A glutamine, set on a helix among alanines, valines and leucines, stood out in the site on Gem-associated protein 2 from Drosophilinae, the target of a 125-residue nanobody. All structures and binding effects described here came from computation, and none was measured.

Target sequence: MQHEPEDQTFQLQALEICEPDSSFDPQKPPESGEEYLMHMFYERKRCPAVVTKRSSKIRNNTGNTTLEMLDNPELPPFKCLLPTPEWRDEQVKSFQAARSQVLVLRKELANNNYDQSGEPPLTSDQEKWKEFCRNQQPLLSTLLHLTQNDLELLLEMLSKWLQDPNTTVDLLHDVWLARWLYATLVCLHLPLEPHVFSTLRYIARTCIHLRNQLKEDEVQRAAPYNLLLTLTVQVFAQNDFKDYI

Starting nanobody: QVQLVESGGGLVQAGGSLRLACIASGRTFSLIDMAWFRQAPGKEREFVAAINWNGGSTYYGESVKGRFTISRDNAKNTVYLQMNRLKPEDTAVYFCAAGAGLLLGIYQRGNYVFWGQGTQVTVSS

Here is the predicted structure of the unmutated complex.
């Protein structure tokens, strides 16, 4: 039996902090990067926030801090920033549907000798790639031209930009990075090789670190990190991160 | 081979209605998102409406919201655009398109990889 038990448990609680943006209209085409990200989350249904307030705990390690940062990210200080199971399930469902659509479209393109237009920059020119990703949406007209090797290199560049100490990274406001990360993950061919999983795990540790810097009342700003972490655990089976979602 | 064939265009007086249909060939219609775009002479293609693969979500451009309705019948591999209260500004070639609204890109023509040849809609004063 492959199904979890069907149980009609209602977990909706009054502590949901996500107030709808009064200017947000899910039927309106997005005009900014922030609007695009809000559409992505609203089209997957709103996430009920069932929060149990918990005290934060910060582990102090006066020894060799460098070694701990490589393997054991700090646990989240605020449990209210973590996604609910219902929200996680919705994001996984949407992501898997998107992957299925890309698979279908690739098959039909191969059968129909479709003229693919759109030229991304050369993969060896990281600065041109960064400018391209900042100014262009991750469209299928671009992504379907990329080989698996191209997609893997792009994921590596996106990972490095996520960690760039010269960039103030807030994925809600730097939406181009979240969009390109998500789209690249959708388009990657399965099965993934070990070096791709290593890049994914690096992204996951970075997302945990960045989410851990958020204040307790910044629930909406946690959403893009929660999305990437959810995919890493529940789609790509990196279960050693399950305690961070 | 995936082909999209539009029909139902024509000449109509302002205030009138038309219903466009787009028939898709291929076994995968029920797995893909569908959209209508339009192009007036000398202008870029403009998003009109889209519907996701399972029919659960519909999307409209601001200029047609409340007047146009998109729907799909996956059993017939057909997507429809009901256009009510037509205005002269609605005059354009209407294109059916198939793709995936990746990352909420349902509005973006670059996410549609198969296109029909278009059907002319002319709205007279």
């Amino acid at each position: 039996m492959q199904h979890e038990p069907e149980d009609q448990t209602f977990q909706l609680q009054a502590l949901e902090i996500c107030e709808p943006d009064s200017s947000f209209d899910p039927q309106k085409p997005p005009e900014s990067g922030e609007e695009y990200l809000m559409h992505m989350f609203y089209e997957r249904k709103r996430c009920p926030a069932v929060v149990t307030k918990r005290s934060s705990k910060i582990r102090n390690n006066t020894g060799n801090t460098t070694l701990e940062m490589l393997d054991n990210p700090e646990l989240p200080p605020f449990k209210c920033l973590l996604p609910t199971p219902e929200w996680r399930d919705e994001q996984v469902k949407s992501f898997q549907a998107a992957r299925s659509q890309v698979l279908v479209l690739r098959k039909e393109l191969a059968n129909n000798n479709y003229d693919q237009s759109g030229e991304p920059p050369l993969t060896s020119d990281q600065e041109k790639w960064k400018e391209f990703c900042r100014n262009q949406q991750p469209l299928l007209s671009t992504l379907l031209h990329l080989t698996q090797n191209d997609l893997e290199l792009l994921l590596e560049m996106l990972s490095k930009w996520l960690q760039d100490p010269n960039t103030t990274v807030d994925l809600l406001h730097d939406v181009w990075l979240a969009r390109w990360l998500y789209a690249t993950l959708v388009c990657l061919h399965l099965p993934l090789e070990p070096h791709v999983f290593s890049t994914l795990r690096y992204i996951a540790r970075t997302c945990i670190h960045l989410r851990n810097q958020l204040k307790e009342d910044e629930v909406q700003r946690a959403a893009p990190y929660n999305l990437l972490l959810t995919l890493t655990v529940q789609v790509f089976a990196q279960n050693d991160f399950k305690d961070y979602i | 081979q995936v082909q999209l064939v539009e029909s139902g265009g024509g000449l109509v007086q302002a205030g009138g209605s038309l219903r466009l249909a787009c028939i898709a060939s291929g076994r995968t219609f029920s797995l893909i998102d569908m959209a209508w775009f339009r192009q007036a002479p000398g202008k870029e293609r403009e998003f009109v409406a889209a519907i996701n693969w399972n029919g659960g979500s519909t999307y409209y451009g601001e200029s047609v919201k409340g007047r146009f309705t998109i729907s799909r019948d996956n059993a017939k591999n057909t997507v429809y655009l009901q256009m009510n209260r037509l205005k002269p500004e609605d005059t354009a070639v209407y294109f059916c398109a198939a793709g995936a609204g990746l990352l909420l890109g349902i509005y973006q023509r670059g996410n549609y990889v198969f296109w029909g040849q278009g059907t002319q809609v002319t709205v007279s004063s």

Numbering ran sequentially along each chain and followed no antibody scheme. At the start, that glutamine, target Q101, formed a hydrogen bond with binder D33 and lay against binder A100. The binder's CDR3 loop also covered target L105, E108 and L109 and reached the stretch from Q137 to S141. Each round modified the best design so far, called the reference.

## Round 1: positions 100 and 107

Carrying A to P at position 100 and Y to K at position 107, the binder was predicted to be severely impaired in binding relative to the reference. In CDR3, A100 had rested on target Q101, while Y107 had no consistent partner. The variant could not be placed reliably and was discarded. Proline may have distorted the loop, but the two effects were not separated.

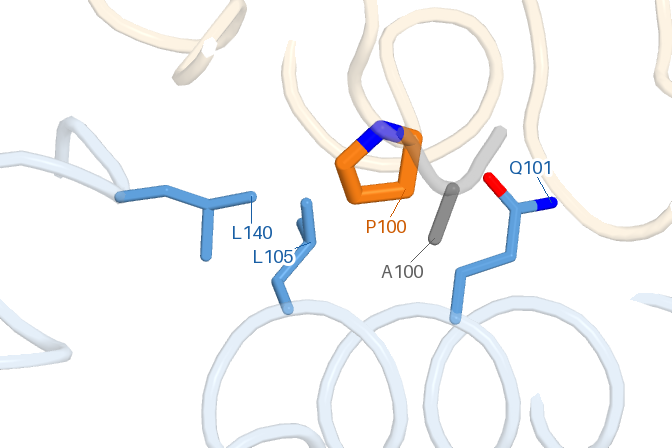
A to P at binder position 100, with the old side chain gray, the new one orange, and target Q101, L105 and L140 blue. Dashes in these pictures mark polar contacts in a single prediction; the text goes by what most predictions agree on, which may be fewer bonds.

## Round 2: positions 58 and 112

The variant with T to K at position 58 and Y to N at position 112 was expected to bind far less tightly than the reference. Neither T58 in CDR2 nor Y112 in CDR3 had touched the target consistently, so contacts did not explain why no dependable binding mode remained. Neither replacement was kept.

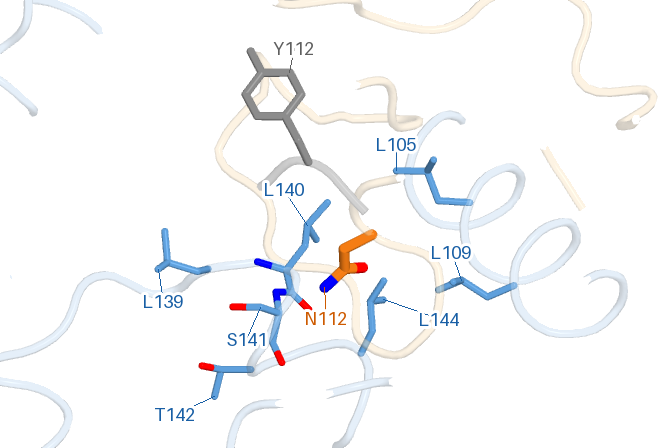
Y to N at binder position 112, overlaid on the earlier pose, with target L105, L109 and L139 to T142.

## Round 3: position 33

With D to E at position 33, the binder's predicted grip was far looser than before. D33 in CDR1 had formed a hydrogen bond with target Q101, whereas the variant had no well-defined placement. Glutamate preserves the charge but adds a methylene group, suggesting that side-chain length mattered here. Aspartate stayed.

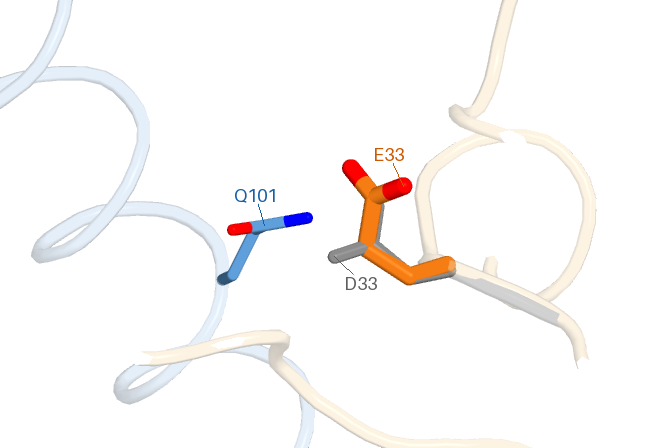
D to E at binder position 33, overlaid on the earlier pose, with target Q101.

## Round 4: positions 31 and 110

The variant with L to M at position 31 and G to H at position 110 engaged the target far less strongly in the model than the reference did. L31 in CDR1 had only grazed target Q101 and V104, while G110 in CDR3 had bonded backbone to backbone with target S141. Histidine might have crowded that close approach, although methionine could have contributed. The variant lacked a reliable orientation and was dropped.

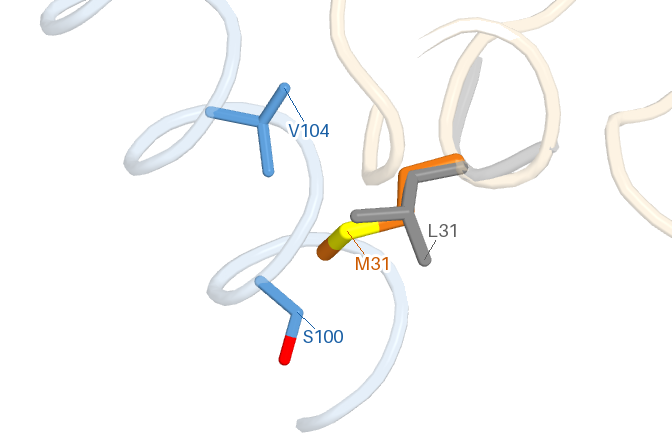
L to M at binder position 31, overlaid on the earlier pose, with target S100 and V104.

## Round 5: position 111

Carrying N to V at position 111, the binder was greatly impaired in predicted binding compared with the reference. N111 in CDR3 had lain against target L139 and formed a hydrogen bond to the backbone of target L140. Valine's side chain cannot make that bond, which plausibly explained why no convincing complex emerged. Asparagine was retained.

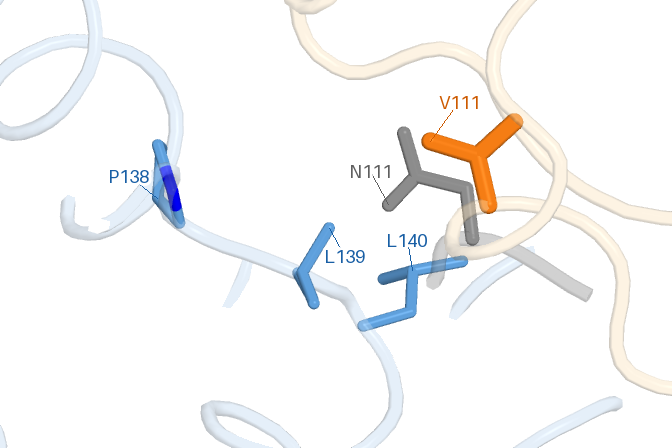
N to V at binder position 111, with target P138, L139 and L140.

## Round 6: positions 32 and 114

The variant with I to D at position 32 and F to I at position 114 was expected to bind much less tightly than the reference. I32 in CDR1 had brushed target Q101 and V104, and F114 in CDR3 had covered target L105, E108 and L109. The variant's placement was uncertain, and it was set aside. A charge near nonpolar surface, the missing ring, or both could have been responsible.

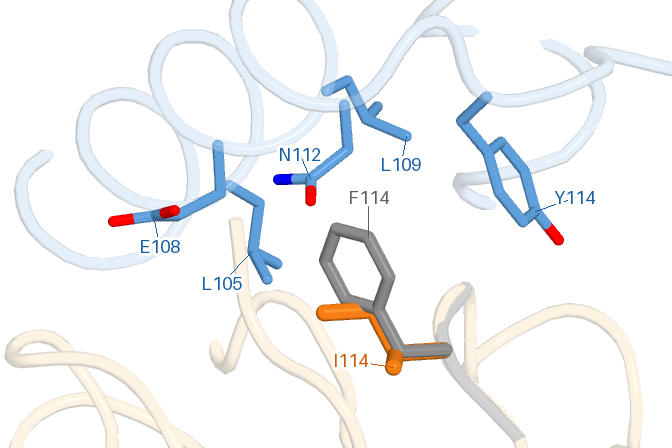
F to I at binder position 114, overlaid on the earlier pose, with target L105, E108 and L109.

## Round 7: positions 53 and 114

With W to Y at position 53 and F to I at position 114, the computed grip was tighter than before, and this variant became the reference. In CDR2, W53 had skimmed target A97 and Q101, whereas the smaller tyrosine settled against A97. Binder I114 kept the contact with target E108 but not those with L105 and L109. New hydrogen bonds joined the backbone of binder V2 to target E108, and the backbones of binder G110 and target L140.

Neither replacement could be credited alone. However, the tolerance of I114 here pointed to the aspartate at position 32 as the likelier problem in round 6.

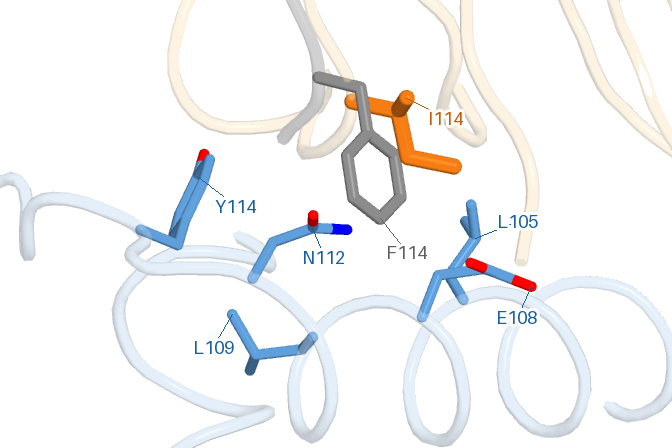
F to I at binder position 114, with target L105, E108, L109, N112 and Y114.

## Round 8: positions 103 and 107

As modelled, the variant with L to P at position 103 and Y to F at position 107 engaged the target less strongly than the reference did. Binder L103 had touched target M40 and Y182, but proline reached only Y182. In this reference, binder Y107 lay against target P29 and P30 and formed hydrogen bonds to the backbone of target Q27 and K28. Phenylalanine, lacking the hydroxyl, held no lasting contact, and the binder shifted. Either loss could have mattered, and both replacements were dropped.

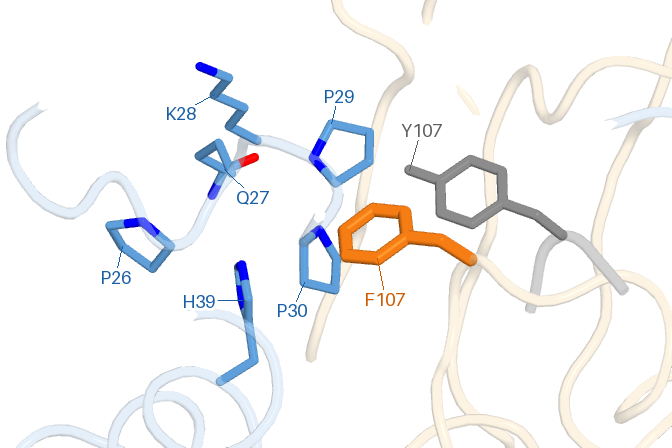
Y to F at binder position 107, with target P26 to P30 and H39.

## Round 9: position 99

Carrying G to A at position 99, the binder was predicted to be sharply impaired in binding against the reference. G99 in CDR3 had made only glancing contact with target Q101 and L105, yet adding a methyl group left no trustworthy binding mode. Space may have been tight, or the loop may have needed a backbone shape favored by glycine, which was kept.

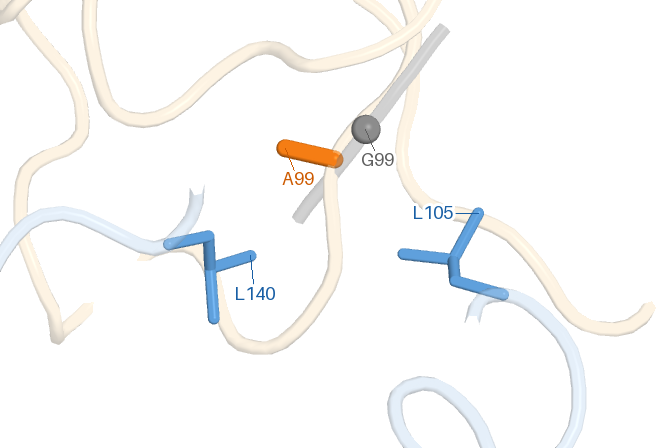
G to A at binder position 99, with target L105 and L140.

## Round 10: position 104

The variant with L to G at position 104 was expected to bind more tightly than the reference, and it was carried forward. L104 in CDR3 had grazed target Y36, Q137 and R179, and glycine brushed only Q137. The binder moved, and its K65 lost a salt bridge with target D25. These contacts did not explain the gain, though glycine may have let the loop settle more comfortably.

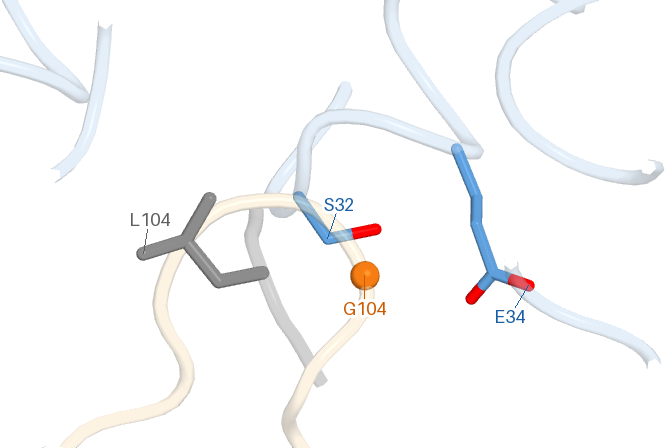
L to G at binder position 104, with the old binder overlaid on the new pose, beside target S32 and E34.

## Round 11: positions 102 and 107

With L to F at position 102 and Y to D at position 107, the modelled grip was tighter than before, and both CDR3 replacements entered the reference. Binder L102 had rested on target L140, whereas phenylalanine also reached target A98, V102 and V186. Binder Y107 had by then lost its steady contacts, and aspartate lay against target P29. The pose changed, and the backbone of binder L103 gained a hydrogen bond to target R179. Better filling of a hydrophobic patch was a plausible cause, although the replacements were not separated.

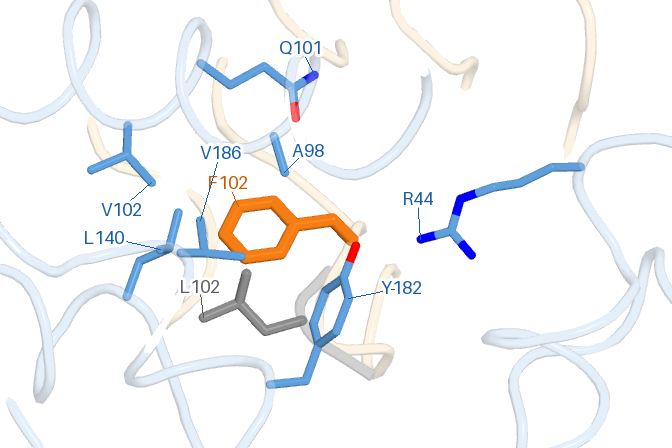
L to F at binder position 102, with target A98, V102, L140, Y182 and V186.

## Round 12: position 110

In the prediction, the variant with G to P at position 110 engaged the target less strongly than the reference did. Binder G110 had formed backbone hydrogen bonds with target L140 and S141. Proline still bonded to S141 and touched target L139, but lost the bond to L140, consistent with its lack of an amide hydrogen. The binder shifted, bringing its N111 against target L140 but breaking the bond from its L103 to target R179. The added packing apparently did not compensate, and glycine stayed.

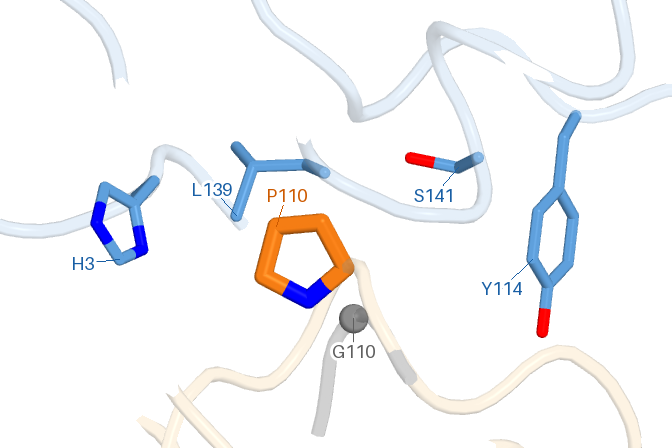
G to P at binder position 110, with target Y114, L139 and S141.

## Round 13: position 102

Carrying F to D at position 102, the binder was impaired in computed binding relative to the reference. The ring had nestled among target A98, V102, L140 and V186, where aspartate found no stable partner. In the altered pose, binder L103 reached target V186 but lost its bond to target R179. A short, charged side chain probably suited this nonpolar patch poorly, and phenylalanine was retained.

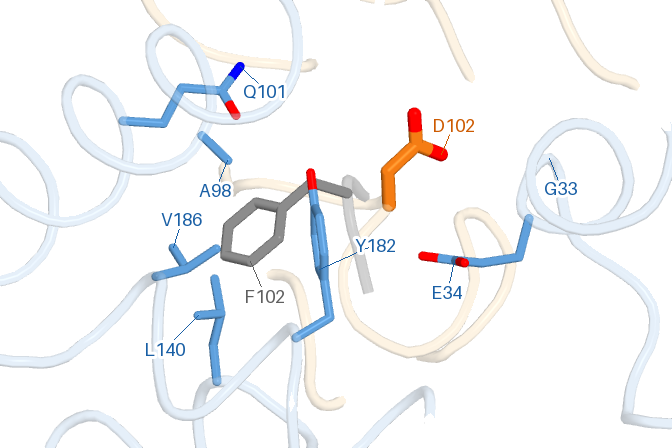
F to D at binder position 102, with target A98, Q101, L140, Y182 and V186.

## Round 14: position 53

The variant with Y to F at position 53 was expected to bind about as well as the reference. Binder Y53 had sat against target A97, while phenylalanine only skimmed target A97 and Q101. The hydroxyl therefore seemed to contribute little, and the reference was unchanged.

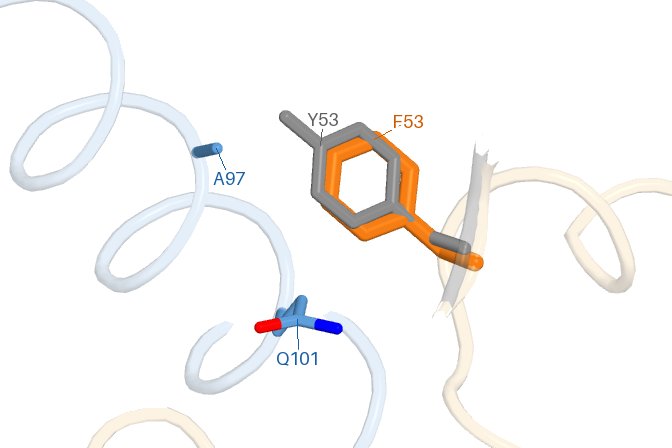
Y to F at binder position 53, with target A97 and Q101.

## Round 15: position 109

With R to K at position 109, the predicted grip was not appreciably tighter or looser than before. R109 in CDR3 had formed a salt bridge with target D115, whereas lysine made no persistent contact. The bridge apparently added little, and arginine remained.

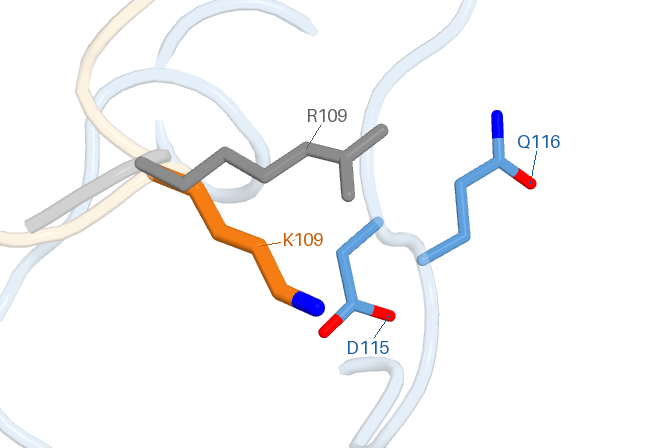
R to K at binder position 109, with target D115 and Q116.

## Final design and site preferences

The best design came from round 11 and was predicted to bind far better than the starting nanobody, with a confidently modelled interface. It carried W to Y at position 53, L to F at 102, L to G at 104, Y to D at 107 and F to I at 114.

Final sequence: QVQLVESGGGLVQAGGSLRLACIASGRTFSLIDMAWFRQAPGKEREFVAAINYNGGSTYYGESVKGRFTISRDNAKNTVYLQMNRLKPEDTAVYFCAAGAGFLGGIDQRGNYVIWGQGTQVTVSS

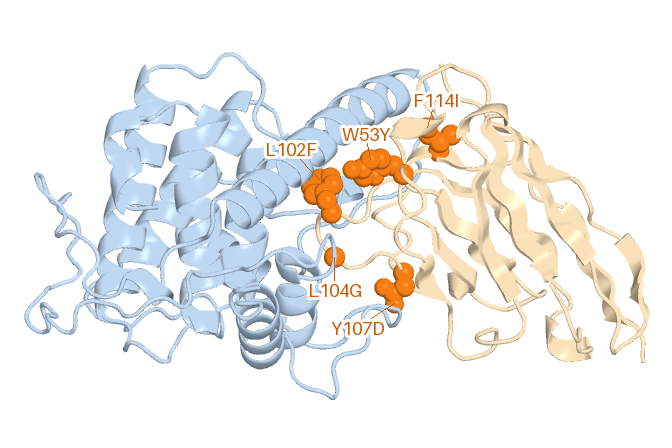
The whole final complex, with the target pale blue, the binder pale orange and side chains that differ from the start as orange spheres.

The predictions favored a binder combining hydrophobic packing with closely fitted hydrogen bonds. A large nonpolar side chain at binder position 102 suited the patch formed by target A98, V102, L140 and V186, with binder I32, L103 and V113 covering further nonpolar surface. Short polar side chains were preferred at binder D33, facing target Q101, and binder N111, facing the backbone of target L140. Glycine was favored at binder positions 99, 104 and 110, the last pairing with the target backbone at L140 and S141.

Elsewhere in the binder, the models accepted tyrosine or phenylalanine at 53, arginine or lysine at 109, aspartate at 107 and isoleucine at 114. They disfavored lengthening D33, making N111 nonpolar, placing a negative charge at 102 or probably at 32, enlarging G99, and introducing proline at 110 or possibly at 100 and 103.